# A nanobody against the helices and loops of CopY

A leucine on one helix of the target lies amid aromatic and aliphatic side chains from the binder, with charged residues close by. The target is the transcriptional repressor CopY from Planctomycetia, and the binder is a nanobody.

Target sequence: MAKKRPALGHRERQIVEAVYRLGEASVSEVLNELPEPPSYSTVRAMLGSLVDKKVLRFRRDGKRYLYRPAVAAELARKSALENVLATFFAGRTSDAFAALLDVSGNELSDEELREIKQLVDERRRQIREGDSL

Starting nanobody: QVQLQESGGGLVQAGGSLRLSCAASGRDSSTDAIGWFRQAPGKEREFVAAVNLSSGRTYNADSVKGRFTISRDNAKNTVSLQMNSLKPEDTAVYYCAALNFLGNYGVQLLYWGQGTQVTVSS

The two are predicted to dock like this:
Amino acid sequence: MAKKRPALGHRERQIVEAVYRLGEASVSEVLNELPEPPSYSTVRAMLGSLVDKKVLRFRRDGKRYLYRPAVAAELARKSALENVLATFFAGRTSDAFAALLDVSGNELSDEELREIKQLVDERRRQIREGDSL
Amino acid sequence: QVQLQESGGGLVQAGGSLRLSCAASGRDSSTDAIGWFRQAPGKEREFVAAVNLSSGRTYNADSVKGRFTISRDNAKNTVSLQMNSLKPEDTAVYYCAALNFLGNYGVQLLYWGQGTQVTVSS
Repeated sequence: MAKKRPALGHRERQIVEAVYRLGEASVSEVLNELPEPPSYSTVRAMLGSLVDKKVLRFRRDGKRYLYRPAVAAELARKSALENVLATFFAGRTSDAFAALLDVSGNELSDEELREIKQLVDERRRQIREGDSL
Repeated sequence: QVQLQESGGGLVQAGGSLRLSCAASGRDSSTDAIGWFRQAPGKEREFVAAVNLSSGRTYNADSVKGRFTISRDNAKNTVSLQMNSLKPEDTAVYYCAALNFLGNYGVQLLYWGQGTQVTVSS
């Protein structure tokens, strides 16, 4: 069976990650995000290549281009989470939640925990209402 | 190569429904999902919905969640977008697209069709 997904090179992966973190970024902003950055012209060329591959897209902002994911971050986030769940947690969402809380450690505020609880409670209500219908 | 042909667009009143279809032909082992995108006049193209061809899992943009449903008919090799409770802001050209999931490194848009116009009047 042929491999389905061409690998992005190491620097290409770093650039794509930087664009997702920033949401929308100029060449200079991407450059500032990279560890041990290559030249400005190298980053610009790689951003152009990623646009040609339709991994990124751009828009003009005056005299500069602003780069962003070709496909909305919503889809990328969801597909990445599903890959993590399938690969490392055998699809068990509760195990993944436990691991997320461990990794987050004590950095979660009480407000963030309340927000998480609200999301869980709302989902439980939807399940109970769906079972009643 | 994968060739994509959209159909089912048209004019509909606000609150109405439309069903778009995307016929896919050809083969590309890199295609992980088929999705719908839209572009309204003066706006950038935005994601609407997608279906994973291996798992059958669906993904919806928040702006259409609860109103639009994407589905796949494996026998006919088609992907459909059922659009309910349509609003004037849903007016756009809708494109079907083939997608490659790059794991944790984003999504690549491989192919897309010519688009089909959806117009929602108030």

That leucine is the target's L75, met by the binder's F47, Y59, F101 and V107. Numbering runs sequentially along each chain and follows no antibody scheme. All structures and changes in binding described here come from computation, not laboratory measurement. Each design makes an edit to the parent, the best binder so far, and replaces it only if predicted to bind better.

## CDR3 along the target's helix

According to the prediction, the G103V variant binds the target worse than the parent. G103, in the binder's CDR3 loop, only grazes the target's A80, and valine finds no steady contact. A branched side chain may restrict a backbone that needs glycine's freedom.

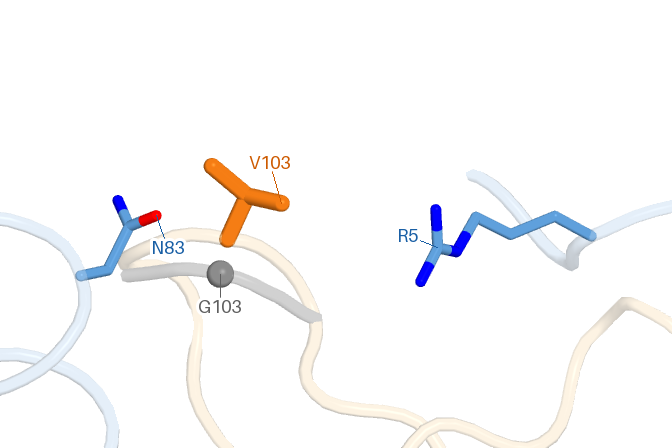
G103V near the target's R5 and N83, with the old side chain in gray, the new one in orange and target residues in blue. Each close-up shows one of several predicted models, with close polar atoms joined by dashes; the text goes by what most predictions agree on, which may be fewer bonds.

G103W is likely a setback. Tryptophan rests against the target's R5, a contact glycine lacks, yet this does not compensate. With both replacements faring poorly, the loop probably depends on glycine's small size or flexibility.

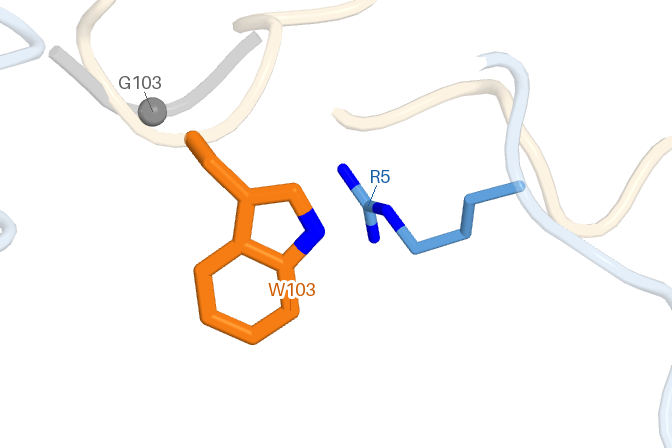
G103W beside the target's R5.

The binder is changed by V107P, and a severe impairment of binding is predicted. In the parent, this CDR3 valine nestles among the target's V71, L75 and A76. The variant has no reliable modelled pose, so its contacts are unknown. Proline may bend the loop away from this hydrophobic patch.

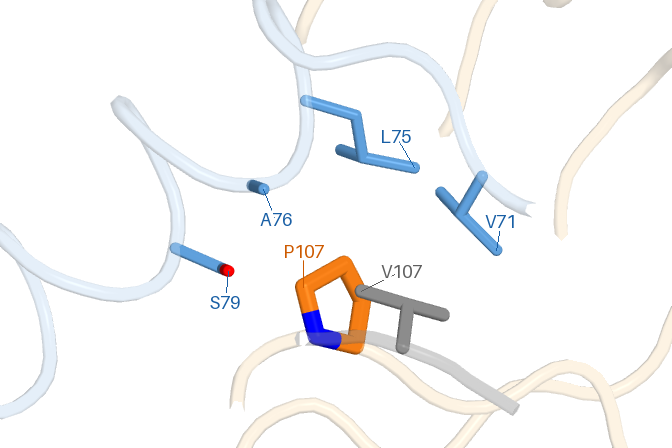
V107P with the target's V71, L75, A76 and S79.

## The target's N-terminus and the surroundings of L75

The S29N variant's predicted affinity is maintained. In CDR1, serine brushes the target's A2 and K3, and asparagine lies just as loosely along M1 to K4. Elsewhere the binder's S55 gains a hydrogen bond to the target's E82, without evident benefit.

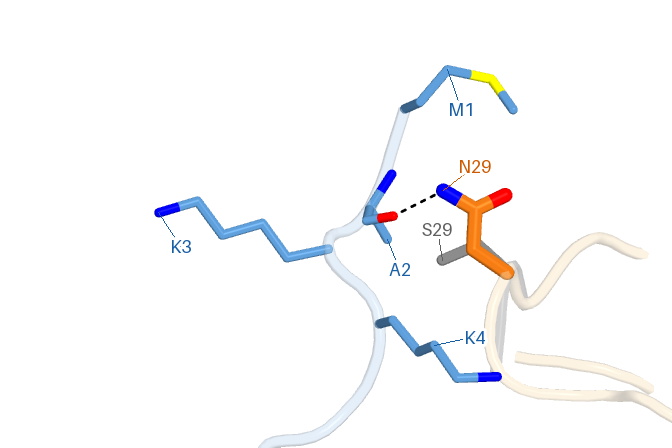
S29N beside the target's M1, A2, K3 and K4.

The computed binding call for A50D is a loss. Both side chains at this CDR2 position make only glancing contact with the target's L75, but aspartate brings a charge beside that nonpolar residue, which may be costly. Amid other shifts, the binder's Y59 loses its packing and hydrogen bond with the target's E82.

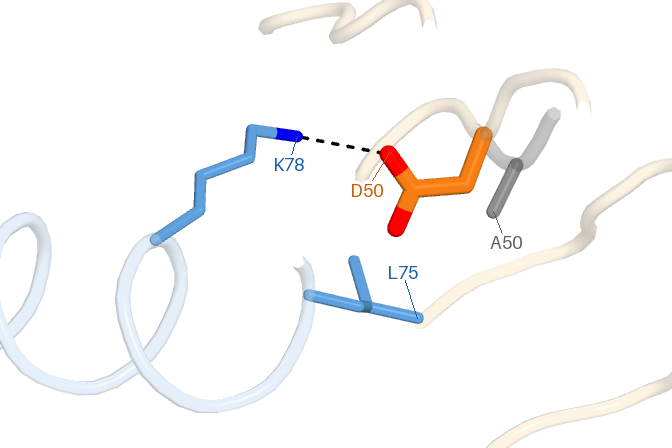
A50D near the target's L75 and K78.

The F101Y variant is predicted to bind less well than the parent. This CDR3 phenylalanine lies against the target's L75 and S79, whereas tyrosine keeps only S79. The added hydroxyl may shift the ring off the leucine, and a new hydrogen bond from the binder's N52 to the target's E82 does not make up the difference.

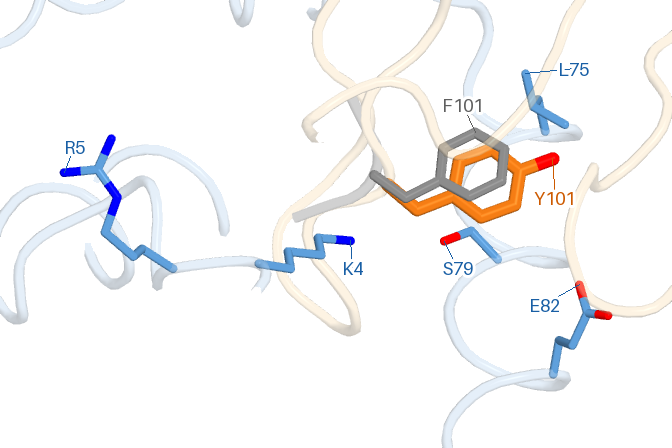
F101Y with the target's L75, S79 and E82, and K4 and R5 nearby.

## The contacts around K54 and R5

L109A is likely a wash. The CDR3 leucine sits against the target's K54 and V71 and forms a backbone-to-backbone hydrogen bond with K54. Alanine loses that bond and scarcely reaches either residue. New packing elsewhere, of the binder's A50 on the target's L75 and its Y105 on L8, may offset the loss.

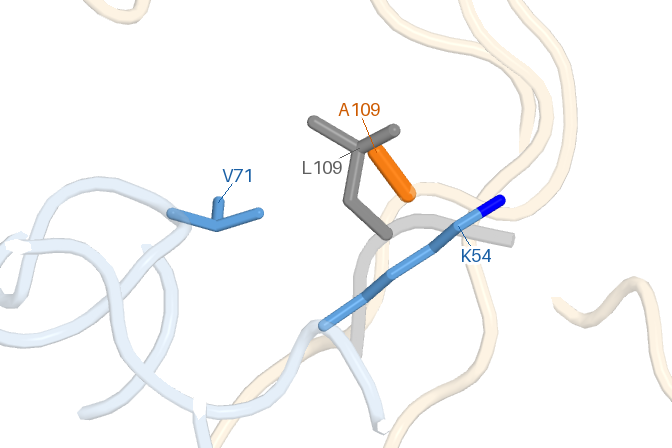
L109A beside the target's K54 and V71.

The edit D32G has no net effect on modelled binding. It removes a salt bridge between CDR1 and the target's R5, and glycine makes no lasting contact. The bridge may be worth little, as is common where water competes for the charges, or a new one between the binder's D62 and the target's K78 may compensate.

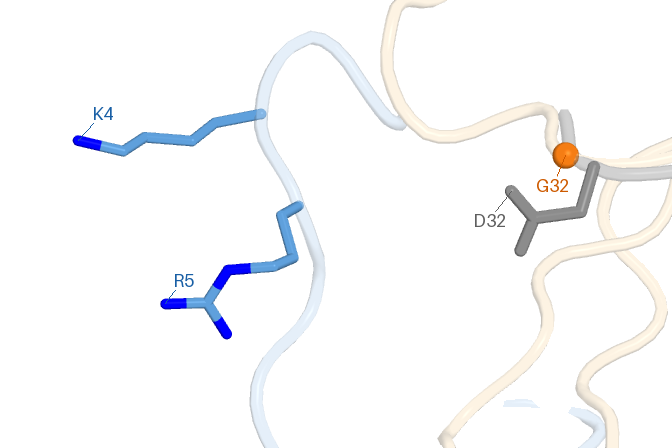
D32G near the target's K4 and R5.

The Q108W variant's predicted affinity falls sharply. This CDR3 glutamine hydrogen-bonds to the backbone of the target's K53 and leans on V55. With tryptophan, no dependable pose emerges. The large, rigid ring probably cannot fit where a slender amide reaches the backbone.

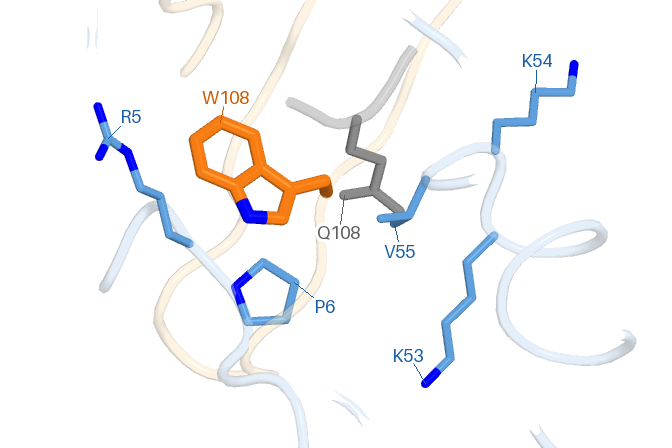
Q108W, laid onto the parent's pose, among the target's R5, P6, K53, K54 and V55.

## The aromatic contacts with the helix

For Y59D, the computed call is a loss in binding. The CDR2 tyrosine spans the target's L75, K78 and E82 and donates a hydrogen bond to E82. Aspartate stays against K78 and forms a salt bridge with it, but gives up the rest. The charge pair appears a poor trade for a ring that covers nonpolar surface and also reaches a polar partner.

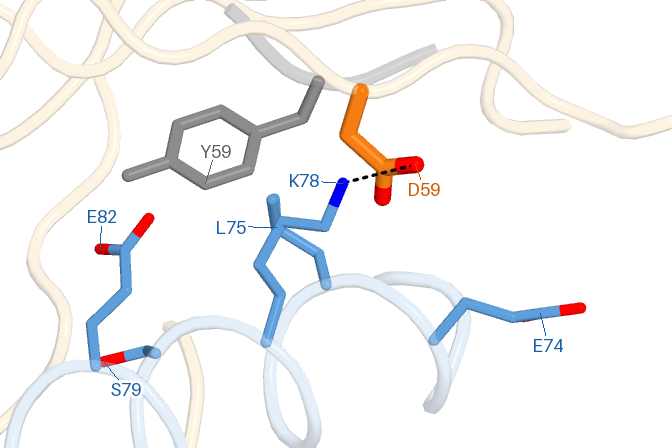
Y59D along the target's E74, L75, K78, S79 and E82.

According to the prediction, F101I weakens binding. Isoleucine loses phenylalanine's contact with the target's L75 and only skims S79. Hydrophobicity alone seems insufficient, and since tyrosine also loses L75, the position appears to favor the exact shape of an unsubstituted phenyl ring.

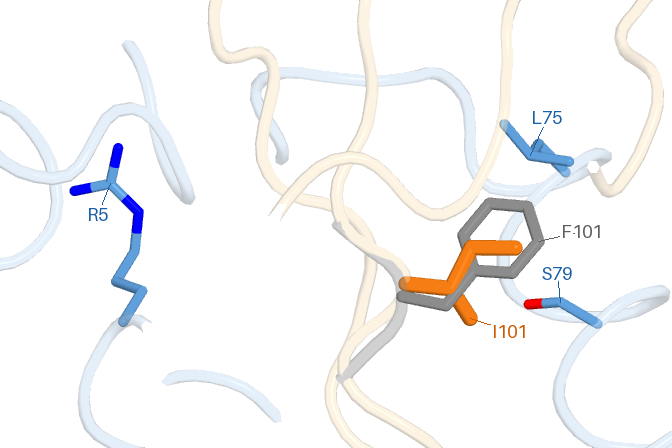
F101I with the target's R5, L75 and S79.

## The N-terminal segment and the flanks of CDR3

S29R likely leaves binding where it is. Unlike serine, arginine settles against the target's A2 and hydrogen-bonds to its backbone, while the binder's D28 gains a salt bridge with the target's R5. Together with S29N, this suggests that contacts with the very end of the chain, which may be mobile, count for little.

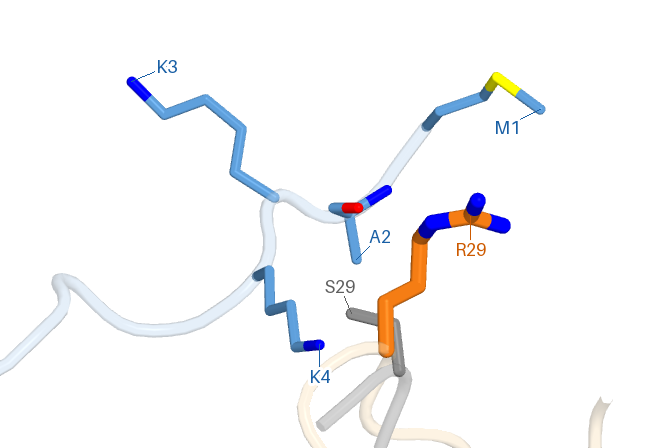
S29R beside the target's M1, A2, K3 and K4.

The binder is changed by N100R, and the predicted result is enhanced binding. The CDR3 asparagine only brushes the target's K4, R5 and P6. Arginine reaches further, packing against A7 and hydrogen-bonding to the backbone of R5. These contacts apparently outweigh the nearby like charge of K4. This design becomes the parent.

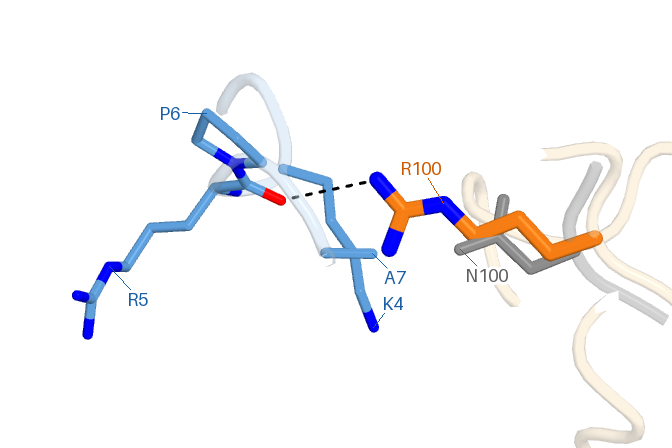
N100R along the target's K4, R5, P6 and A7.

With L109I added, predicted affinity increases. Isoleucine keeps leucine's backbone hydrogen bond to the target's K54 and its packing on K54 and V71, so the contacts do not explain the gain. Branching close to the backbone may favor an extended conformation suited to that bond. The parent now carries both N100R and L109I.

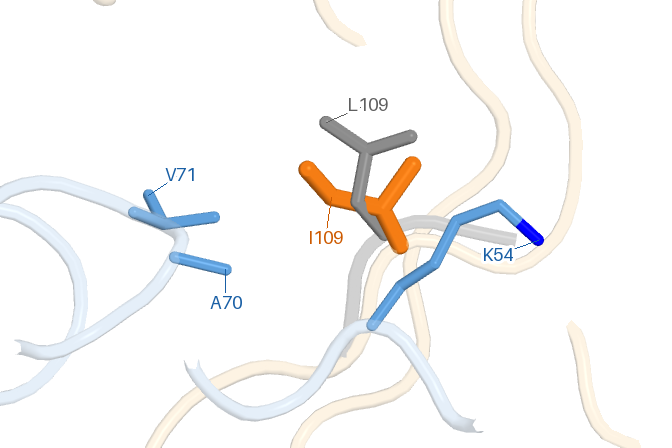
L109I beside the target's K54, A70 and V71.

The modelled binding call for N104F is no change. This CDR3 asparagine just reaches the target's A80, while phenylalanine lies against N83 and V84. Extra packing at this edge of the site seems to add little, and the edit is not kept.

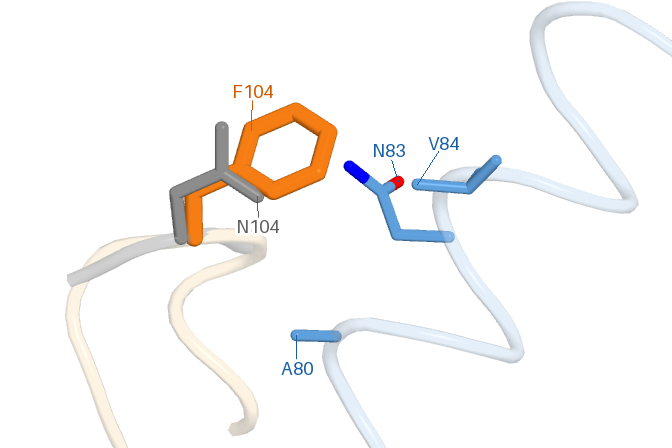
N104F near the target's A80, N83 and V84.

The R100G variant is predicted to bind worse than the parent. In this parent's model, arginine's steady contact is its packing on the target's A7. Glycine makes none, and new packing of the binder's L110 on the target's R5 does not restore binding. As with the comparison to asparagine, reach seems to matter, and arginine stays.

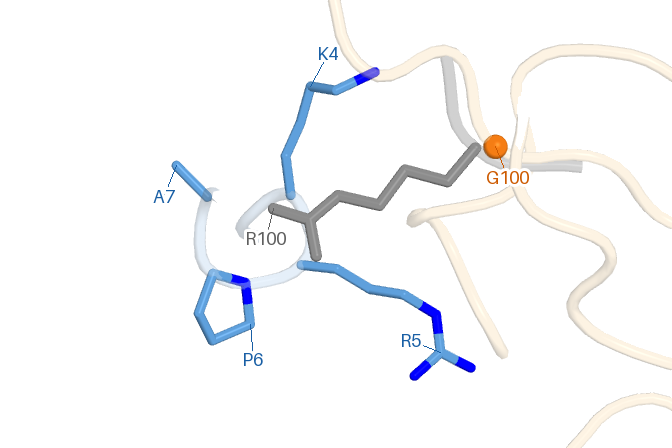
R100G along the target's K4, R5, P6 and A7.

Y105H is likely neutral for binding. Like the CDR3 tyrosine it replaces, histidine lies against the target's R13 and E17, and it adds a hydrogen bond to E17. Either polar ring appears to suit this charged surface, and the parent keeps tyrosine.

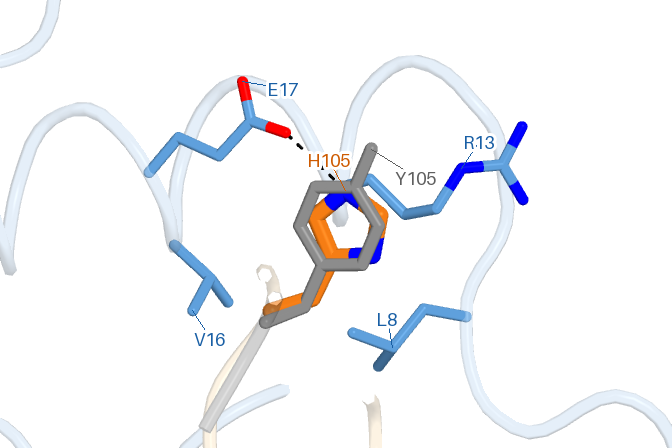
Y105H with the target's L8, R13, V16 and E17.

## The interface as a whole

The best design overall carries N100R and L109I. It is predicted to bind better than the starting nanobody, and its modelled interface is of moderate confidence.

Final nanobody: QVQLQESGGGLVQAGGSLRLSCAASGRDSSTDAIGWFRQAPGKEREFVAAVNLSSGRTYNADSVKGRFTISRDNAKNTVSLQMNSLKPEDTAVYYCAALRFLGNYGVQILYWGQGTQVTVSS

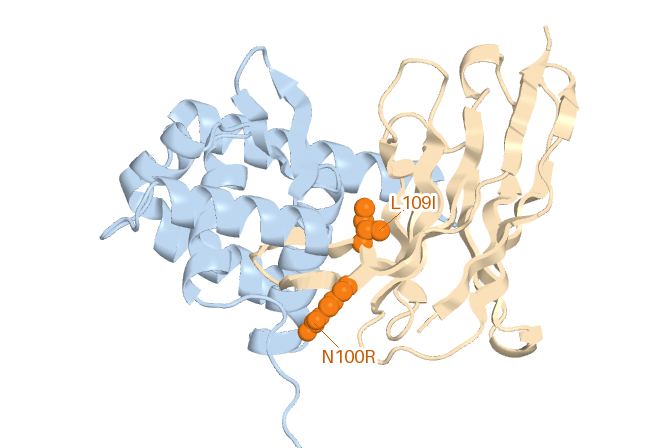
The final complex, with the target in pale blue, the binder in pale orange and the side chains at N100R and L109I as orange spheres.

The predictions favor a binder that covers the target's V71, L75 and A76 with well-fitted nonpolar groups. That means valine at binder position 107, supported by the untested framework residues F37 and F47. Along the same helix they favor phenylalanine at 101, against the target's S79, and tyrosine at 59, whose hydroxyl reaches E82.

Beside the target's K53 to V55, they favor a slender glutamine at 108 and isoleucine at 109, both hydrogen-bonded to the target's backbone. At 100 they favor arginine, long enough to reach the target's A7, and at 103 they favor glycine. Binder positions 29, 32, 104 and 105 tolerate the replacements tried, and added contacts there bring no predicted gain.

The changes to avoid, by these predictions, are above all proline at 107 and tryptophan at 108. Also disfavored are bulk at 103, tyrosine or isoleucine at 101, glycine at 100, and aspartate at 50 or 59, close to the target's L75.